# Shaping a nanobody against a BolA-like protein

How can a binder grip a surface that mixes exposed aromatic rings, strand backbone and acidic side chains? This site on a BolA-like protein poses that problem: burying nonpolar surface is favorable, but polar groups that lose their water need new hydrogen-bond partners.

The target sequence is: MSMNADDLIAFLQTHFPDAFIQAANQGTKFDVRVVDASFEGKRAVQRQQTVYALVNDKIASGDIHALNIQALTPAEWDVQSQG

The starting nanobody (VHH) sequence is: EVQLLESGGGEVQPGGSLRLSCAASGFTIRHASMSWYRQAPGKQREWVSTILFSGSTEYAESVKGRFTISRDNAKNTLYLQMSSLRAEDTAVYYCAAKVYSQSLSPGLKLEGKEYWGQGTLVTVKP

Here is the predicted structure of the unmutated complex.
């Protein structure tokens, strides 16, 4: 029942069907990037709270011990990925 | 696993039109940066156009107003609509993609890889 990055990606993809999602894990420590148009007009805290709310039960169960979230719009991703 | 396959090249008269296609497999083009390049005989490869992740488009000055880049995400296909073709547009046209892995190393380091198609020849007759 250990969760890995691919599991987290697949789970979040069901909630963000059009998003581009990247993740990494080291044990129960996860880093996640969600690129989705739904974040337009939202501040970083609002974006992070949306993602945290989706995985709260996984944090409570211990599948996730630490989670680092980067939530971007497609336009923000264009800037970051093109360097 | 990643493949890009161009088609639609051929011979055309000056002032004519062609549509190039680039069928992609092994990744979702909606999540990539997609570009067209061209290489004329004896010349260096030059950038033509890019469609970014967000859908924003960019064009080389020499093709603005004549060429249109687009994509069909359902068919996983990139297009280049070329019009008002000139002799100087004669070249092999290449599709290129910058593709990002979903499962990454810890810290979410940006890891994009470039992939290229084999090219399709466009000849604009003198």
């Amino acid at each position: 029942m250990s969760m890995n990055a691919d599991d987290l990606i697949a789970f979040l993809q069901t909630h963000f069907p059009d998003a581009f999602i990247q993740a990494a894990n080291q044990g129960t420590k996860f880093d996640v990037r969600v690129v989705d148009a739904s974040f337009e007009g939202k501040r970083a805290v609002q974006r992070q709270q949306t993602v945290y709310a989706l995985v709260n039960d996984k944090i409570a169960s211990g599948d996730i011990h630490a989670l680092n979230i980067q939530a971007l719009t497609p336009a923000e991703w264009d800037v970051q990925s093109q360097g | 696993e990643v493949q890009l396959l161009e088609s639609g090249g051929g011979e055309v008269q000056p002032g004519g039109s062609l549509r190039l296609s680039c069928a992609a497999s092994g990744f979702t083009i909606r999540h990539a940066s997609m570009s067209w390049y061209r290489q004329a005989p004896g010349k260096q490869r030059e950038w033509v156009s890019t469609i970014l992740f967000s859908g924003s488009t960019e064009y080389a000055e020499s093709v603005k107003g004549r060429f249109t880049i687009s994509r069909d995400n359902a068919k996983n296909t990139l297009y280049l609509q070329m019009s008002s073709l000139r002799a100087e547009d004669t070249a092999v046209y290449y599709c290129a993609a910058k593709v990002y892995s979903q499962s990454l190393s810890p810290g979410l380091k940006l890891e994009g890889k470039e992939y290229w198609g084999q090219g399709t020849l466009v000849t604009v007759k003198p």

All structures and binding effects here are inferred by computation, not observed. Residues are numbered sequentially along each chain, without an antibody scheme. Each variant is made from, and compared with, the incumbent, the best design so far.

## 1. L104M

Does L104M make the association less stable? No, predicted stability is about the same, and the starting design stays. In the binder's CDR3 loop, Leu104 rests against target Gln22 and pairs backbones with target Ala23. Methionine only grazes target Phe20 in a shifted pose, where a new contact between binder Glu58 and target Lys29 may compensate.

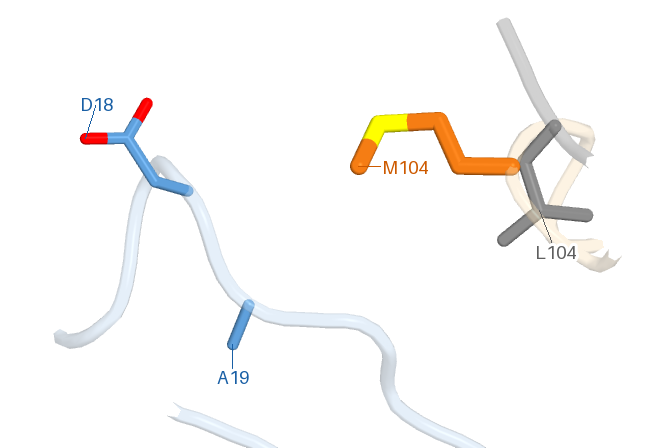
L104M near target Asp18 and Ala19, with the old binder overlaid on the new pose, the old side chain gray, the new one orange and target residues blue. These views use one predicted model apiece and draw its polar contacts as dashes; a bond that most other predictions lack is treated as absent in the text.

## 2. S54H

Which direction does binding move with S54H? Nowhere; the prediction stays flat, so serine remains. In CDR2, histidine preserves serine's contact with target Pro74 and its hydrogen bonds to Asp78. The pose shifts and the larger residue also leans on target Ala75 and Asp78, without evident benefit.

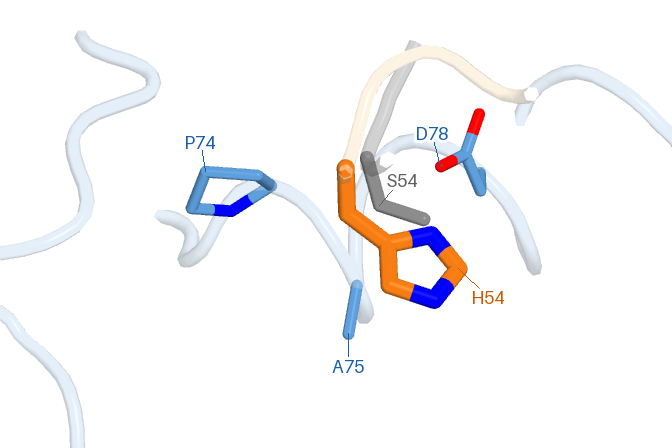
S54H beside target Pro74, Ala75 and Asp78.

## 3. Q102V

Does Q102V undermine what the incumbent does well? Yes, it weakens predicted binding. Gln102 in CDR3 lies against target Ile9 and Phe20 and hydrogen-bonds to the backbone of Ile21 and Ala23. Valine holds no lasting contact, perhaps because its short, β-branched side chain fits poorly.

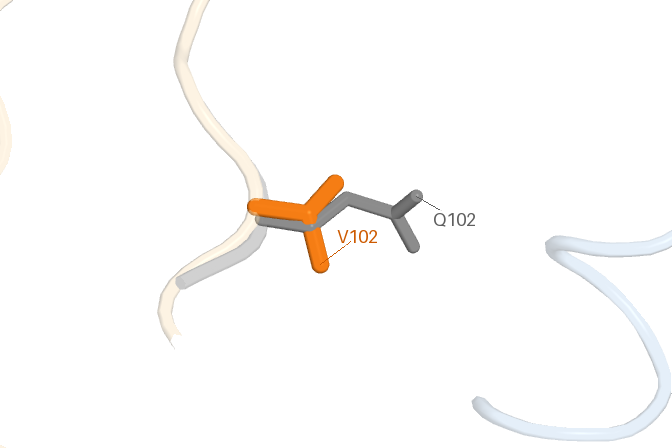
Q102V, with the old binder overlaid on the new pose and no target residue near enough to draw.

## 4. Q102L

Does Q102L destabilize the association? No, modelled stability is about the same, and glutamine stays. Leucine retains the contact with target Phe20 and the backbone pairing with Ala23, while a shifted pose brings binder Leu104 against target Ala23, Asp31 and Arg33. Since leucine fares better than valine, reach and shape may matter more than the amide.

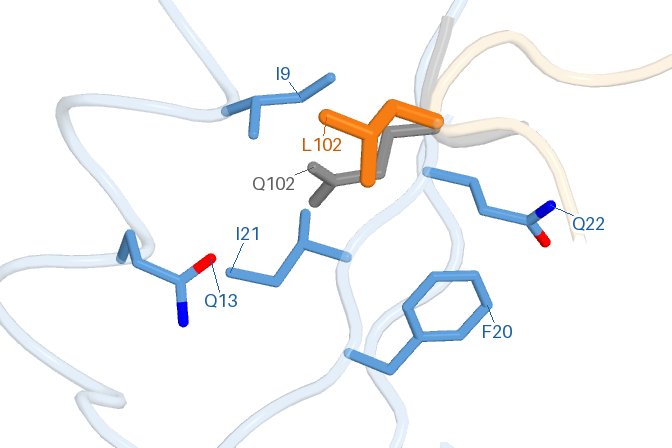
Q102L among target Ile9, Gln13, Phe20, Ile21 and Gln22.

## 5. R30T+H31W+S101N

Which way does binding move with R30T+H31W+S101N? Downward, in the prediction. The pose shifts: in CDR1, Trp31 meets target Trp77 and Ser81 where histidine met Phe20, and position 30 stays marginal. Binder Asn101 loses serine's backbone hydrogen bond to target Gln22. The bulky indole may drive the rearrangement, but no mutation is tested alone.

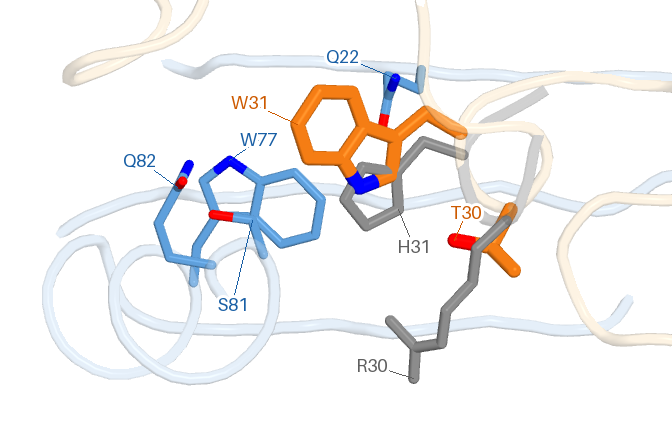
H31W and R30T with target Gln22, Trp77, Ser81 and Gln82, the old binder overlaid on the new pose.

## 6. F53N+Y100T+L104K

Does F53N+Y100T+L104K undercut the incumbent? Yes, predicted binding falls sharply, and no reliable pose emerges. Binder Phe53 covers target Phe20, Val35, Pro74 and Trp77, while binder Tyr100 meets target Phe20, Trp77 and Ser81. Small polar replacements plausibly leave this hydrophobic patch uncovered, though lysine at 104 may contribute.

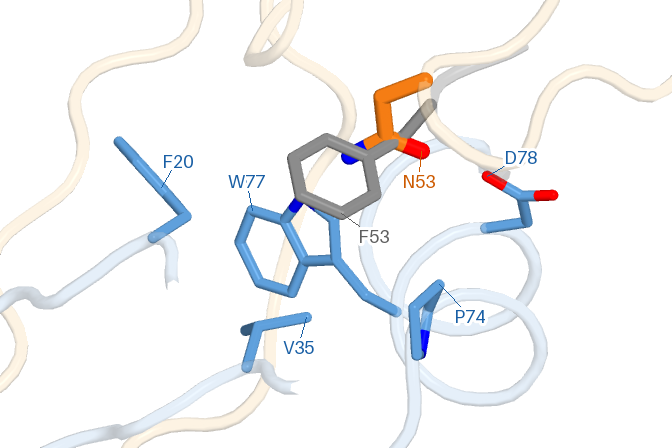
F53N overlaid on the earlier pose, with target Phe20, Val35, Pro74, Trp77 and Asp78.

## 7. L104G

Does L104G make the association less stable? No, computed stability is about the same, so leucine remains. Glycine gives up leucine's contacts with target Gln22 and Ala23 and forms no steady replacement. The contacts do not explain this tolerance.

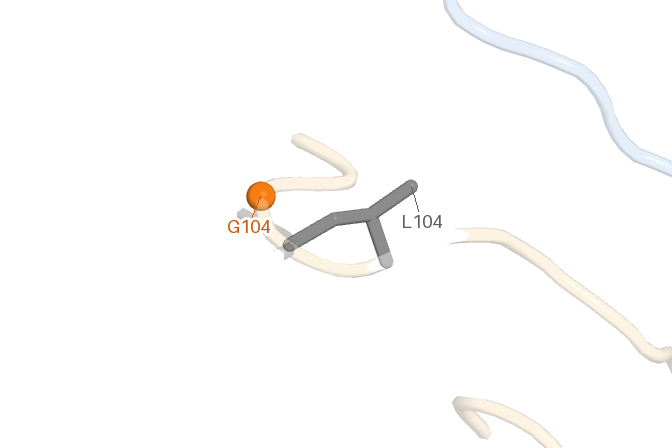
L104G, with the old binder overlaid on the new pose and no target residue within drawing range.

## 8. L104F

Where does binding go with L104F? Nowhere; the prediction is level and the incumbent stands. Phenylalanine also loses the hold on target Gln22 and Ala23, and its ring finds no lasting partner. The starting design seems indifferent to side-chain size here.

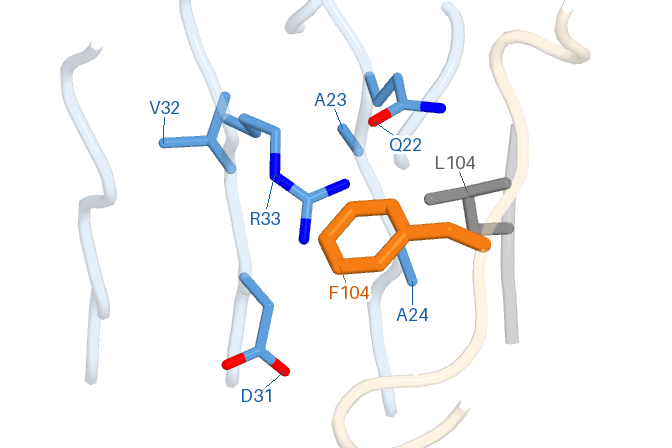
L104F near target Gln22, Ala23, Ala24, Asp31, Val32 and Arg33.

## 9. L52W+S103R

Does L52W+S103R undermine the incumbent's hold? Yes, predicted binding weakens and the pose becomes uncertain. Binder Leu52 sits against target Asp78 and Gln82, while binder Ser103 skims target Ala5, Asp6, Ile9 and Ala23. Both replacements are larger, so crowding at either position is possible.

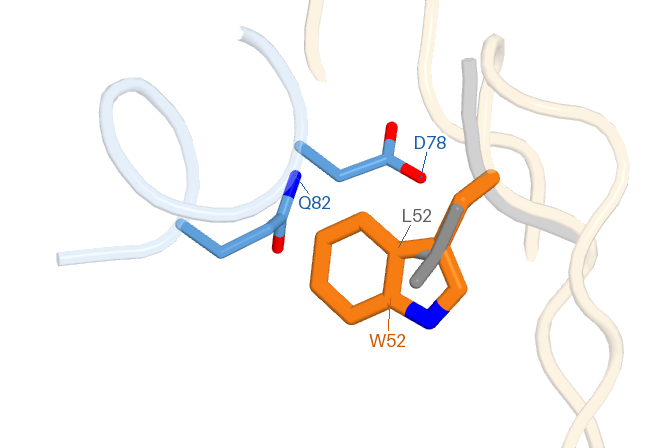
L52W overlaid on the earlier pose, beside target Asp78 and Gln82.

## 10. H31Y+Y100F

Does H31Y+Y100F destabilize the association? No, it is predicted to become more stable, and this variant becomes the incumbent. Binder Tyr31 keeps histidine's contact with target Phe20. Binder Phe100 still covers target Phe20, Trp77 and Ser81 but loses tyrosine's hydrogen bond to the Ser81 backbone. Binder Lys98 now bonds to that backbone, and binder Leu110 reaches target Gln80. Better aromatic packing may explain the gain, which belongs to the pair.

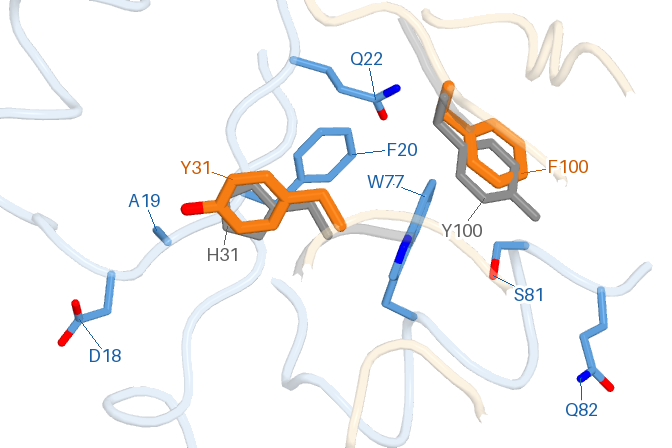
H31Y and Y100F with target residues including Asp18, Phe20, Trp77 and Ser81.

## 11. L104G

Which direction does binding move with L104G in this incumbent? Steeply downward, by prediction, with no dependable pose. Leucine's contacts with target Gln22 and Ala23 are the same ones the starting design could spare. Glycine's flexibility may cost more in this background, but the contacts do not show why.

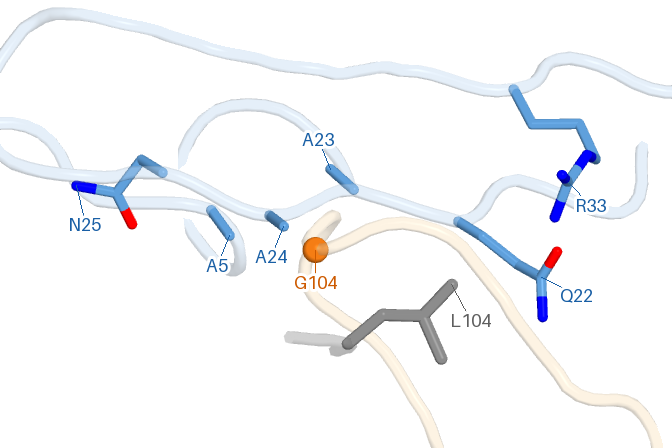
L104G overlaid on the earlier pose, near target residues including Gln22, Ala23 and Ala24.

## 12. Q102L+L108K

Does Q102L+L108K erode what the incumbent does well? Yes, expected binding declines. Binder Leu102 again keeps target Phe20 and Ala23. In CDR3, Leu108 lies across target Ala23, Asp31, Val32 and Arg33, with a backbone hydrogen bond to Arg33. Lysine loses all of this, and binder Gly107 releases target Asp31. L108K is the likelier cause, although Q102L is tested alone only in the starting design.

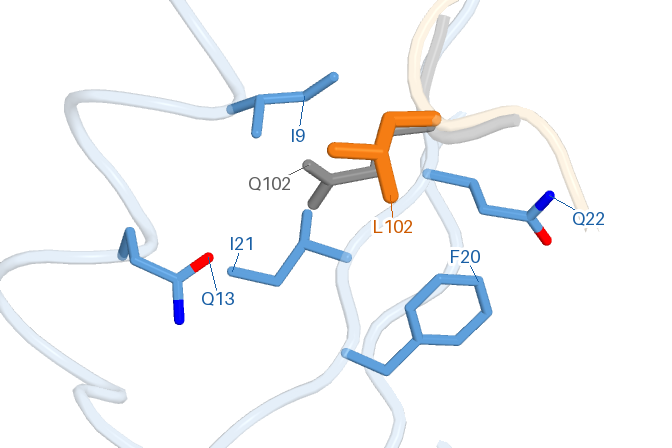
Q102L beside target Ile9, Gln13, Phe20, Ile21 and Gln22.

## 13. F53M

Does F53M make the complex less stable? No, modelled stability rises, and the mutation carries forward. Methionine gives up target Pro74 but keeps Phe20, Val35, Trp77 and the backbone hydrogen bond to Asp78. New hydrogen bonds join binder Tyr31 to the target Asp18 backbone and binder Ser103 to target Asp6. A flexible nonpolar chain may let neighboring loops settle.

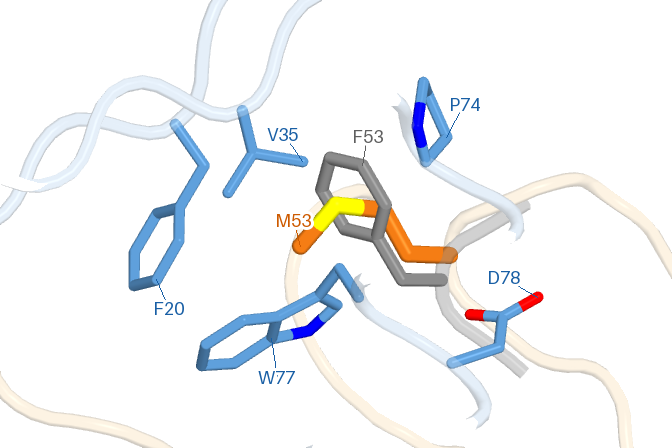
F53M with target Phe20, Val35, Pro74, Trp77 and Asp78.

## 14. S54P+F100L+G107L

Which way does binding move with S54P+F100L+G107L? Far downward in the model, which cannot place the binder reliably. Proline lacks the hydroxyl and backbone NH that let serine bond to target Asp78. Leu100 removes a binder ring beside target Phe20 and Trp77, and Leu107 may strain the CDR3 backbone near target Asp31. Any of these could be responsible.

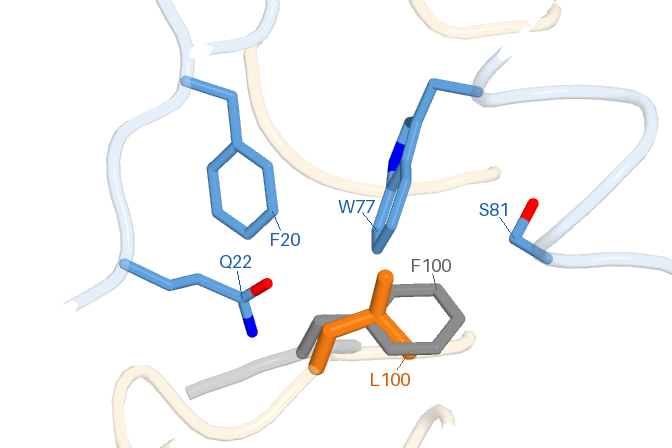
F100L near target Phe20, Gln22, Trp77 and Ser81.

## 15. M53D+S101G

Does M53D+S101G undermine the incumbent? Yes, predicted binding suffers severely, and no credible pose remains. Aspartate would put a charge against target Phe20, Val35 and Trp77, close to the like-charged Asp78. Glycine may also loosen CDR3 where Ser101 bonds to target Gln22.

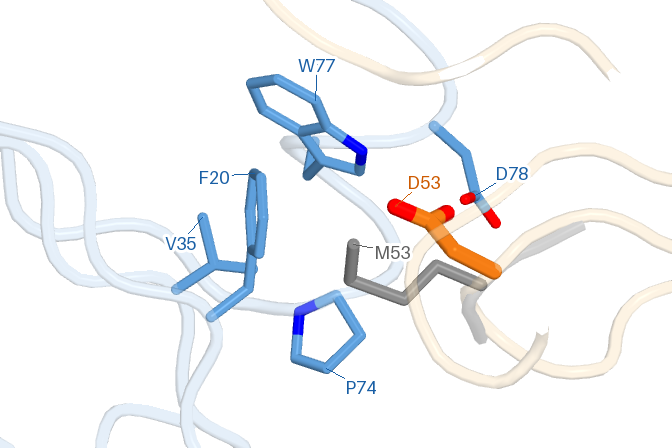
M53D overlaid on the earlier pose, with target Phe20, Val35, Pro74, Trp77 and Asp78.

## 16. M53F+Q102L

Does M53F+Q102L destabilize the association? Yes, computed stability drops. Binder Phe53 regains target Pro74, while binder Leu102 loses target Ile9 and Ile21. Binder Tyr31, Ser103 and Gly107 lose their hydrogen bonds to target Asp18, Asp6 and Asp31, and extra packing by binder Leu104 apparently fails to compensate.

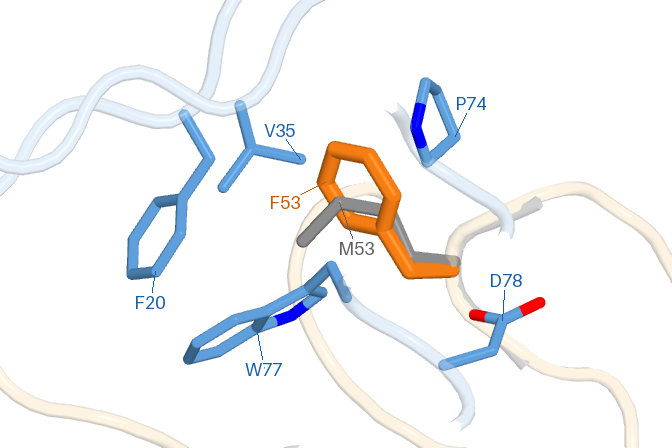
M53F beside target Phe20, Val35, Pro74, Trp77 and Asp78.

## 17. L52K+L110I+G112P

Where does binding go with L52K+L110I+G112P? Upward, by prediction, and all three mutations carry forward. Binder Leu110 has no steady contact in the incumbent, whereas isoleucine nestles against target Arg33, Trp77, Gln80 and Ser81. Binder Lys52 keeps leucine's contact with target Asp78 and offers a complementary charge. Pro112, like glycine, makes no lasting contact but may stiffen CDR3. Their contributions cannot be separated.

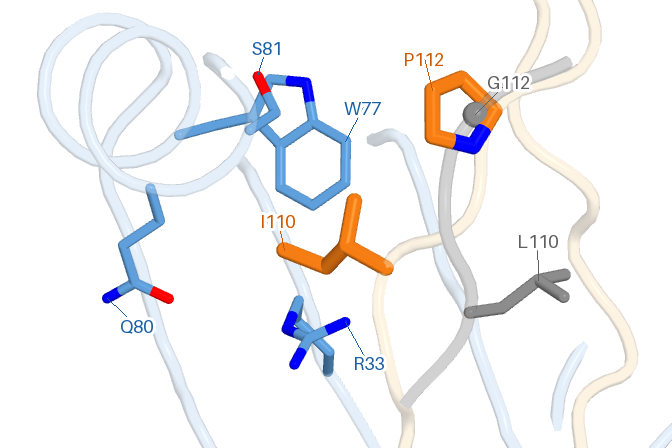
L110I and G112P with target Arg33, Trp77, Gln80 and Ser81.

## 18. K52Y+M53F+P106S

Does K52Y+M53F+P106S undercut the incumbent? No, it is predicted to keep pace, so the incumbent stays. Binder Tyr52 adds target Gln82 and binder Phe53 adds target Pro74. Ser106 in CDR3 only brushes target Ala24, where proline rests. Binder Tyr31 loses its bond to target Asp18 and contact with Ala19, and binder Gly107 its bond to target Asp31. Gains and losses seem to cancel.

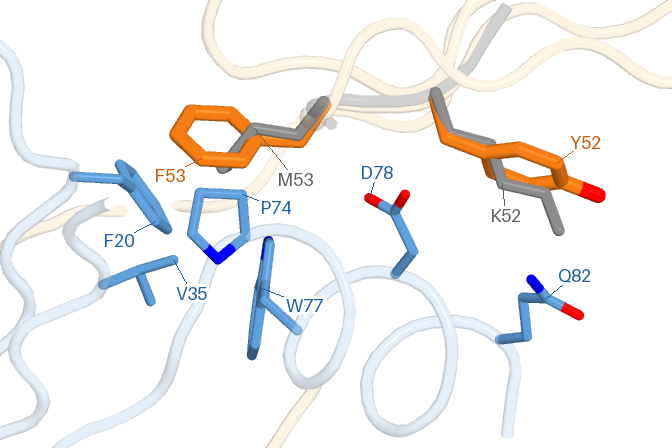
M53F and K52Y with target Phe20, Val35, Pro74, Trp77, Asp78 and Gln82.

## What does this target want from a binder?

The best design carries H31Y+L52K+F53M+Y100F+L110I+G112P. It is predicted to bind far better than the start, with a confidently modelled interface.

Its sequence is: EVQLLESGGGEVQPGGSLRLSCAASGFTIRYASMSWYRQAPGKQREWVSTIKMSGSTEYAESVKGRFTISRDNAKNTLYLQMSSLRAEDTAVYYCAAKVFSQSLSPGLKIEPKEYWGQGTLVTVKP

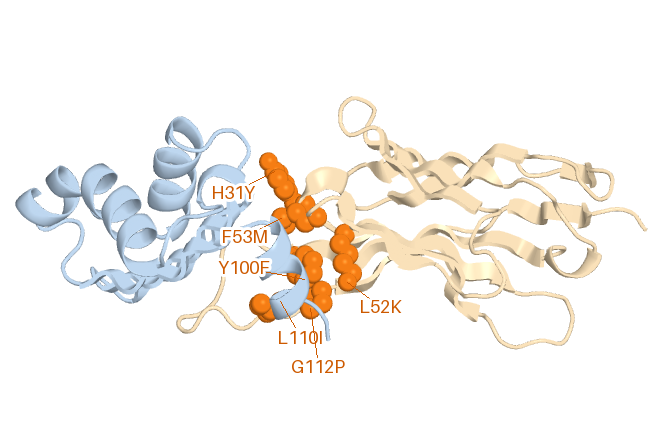
The final complex, with the target pale blue, the binder pale orange and side chains that differ from the start as orange spheres.

The predictions favor nonpolar cover over target Phe20, Val35 and Trp77: aromatic rings at binder positions 31 and 100, methionine at 53 (phenylalanine is workable), and isoleucine at 110. Beside target Asp78, they favor a hydrogen-bond donor at binder position 54 and accommodate lysine at 52.

Along the target's strands, they favor a CDR3 that keeps its backbone hydrogen bonds, with Ser101, Gln102, Leu104, Gly107 and Leu108. They disfavor valine at 102 and, once Tyr31 and Phe100 are present, glycine at 104, so tolerance in one background need not transfer to another.

On the weaker evidence of combined mutations, they also disfavor small polar or acidic residues at binder position 53, losing the ring at 100, proline at 54, lysine at 108, and tryptophan at 31 or 52.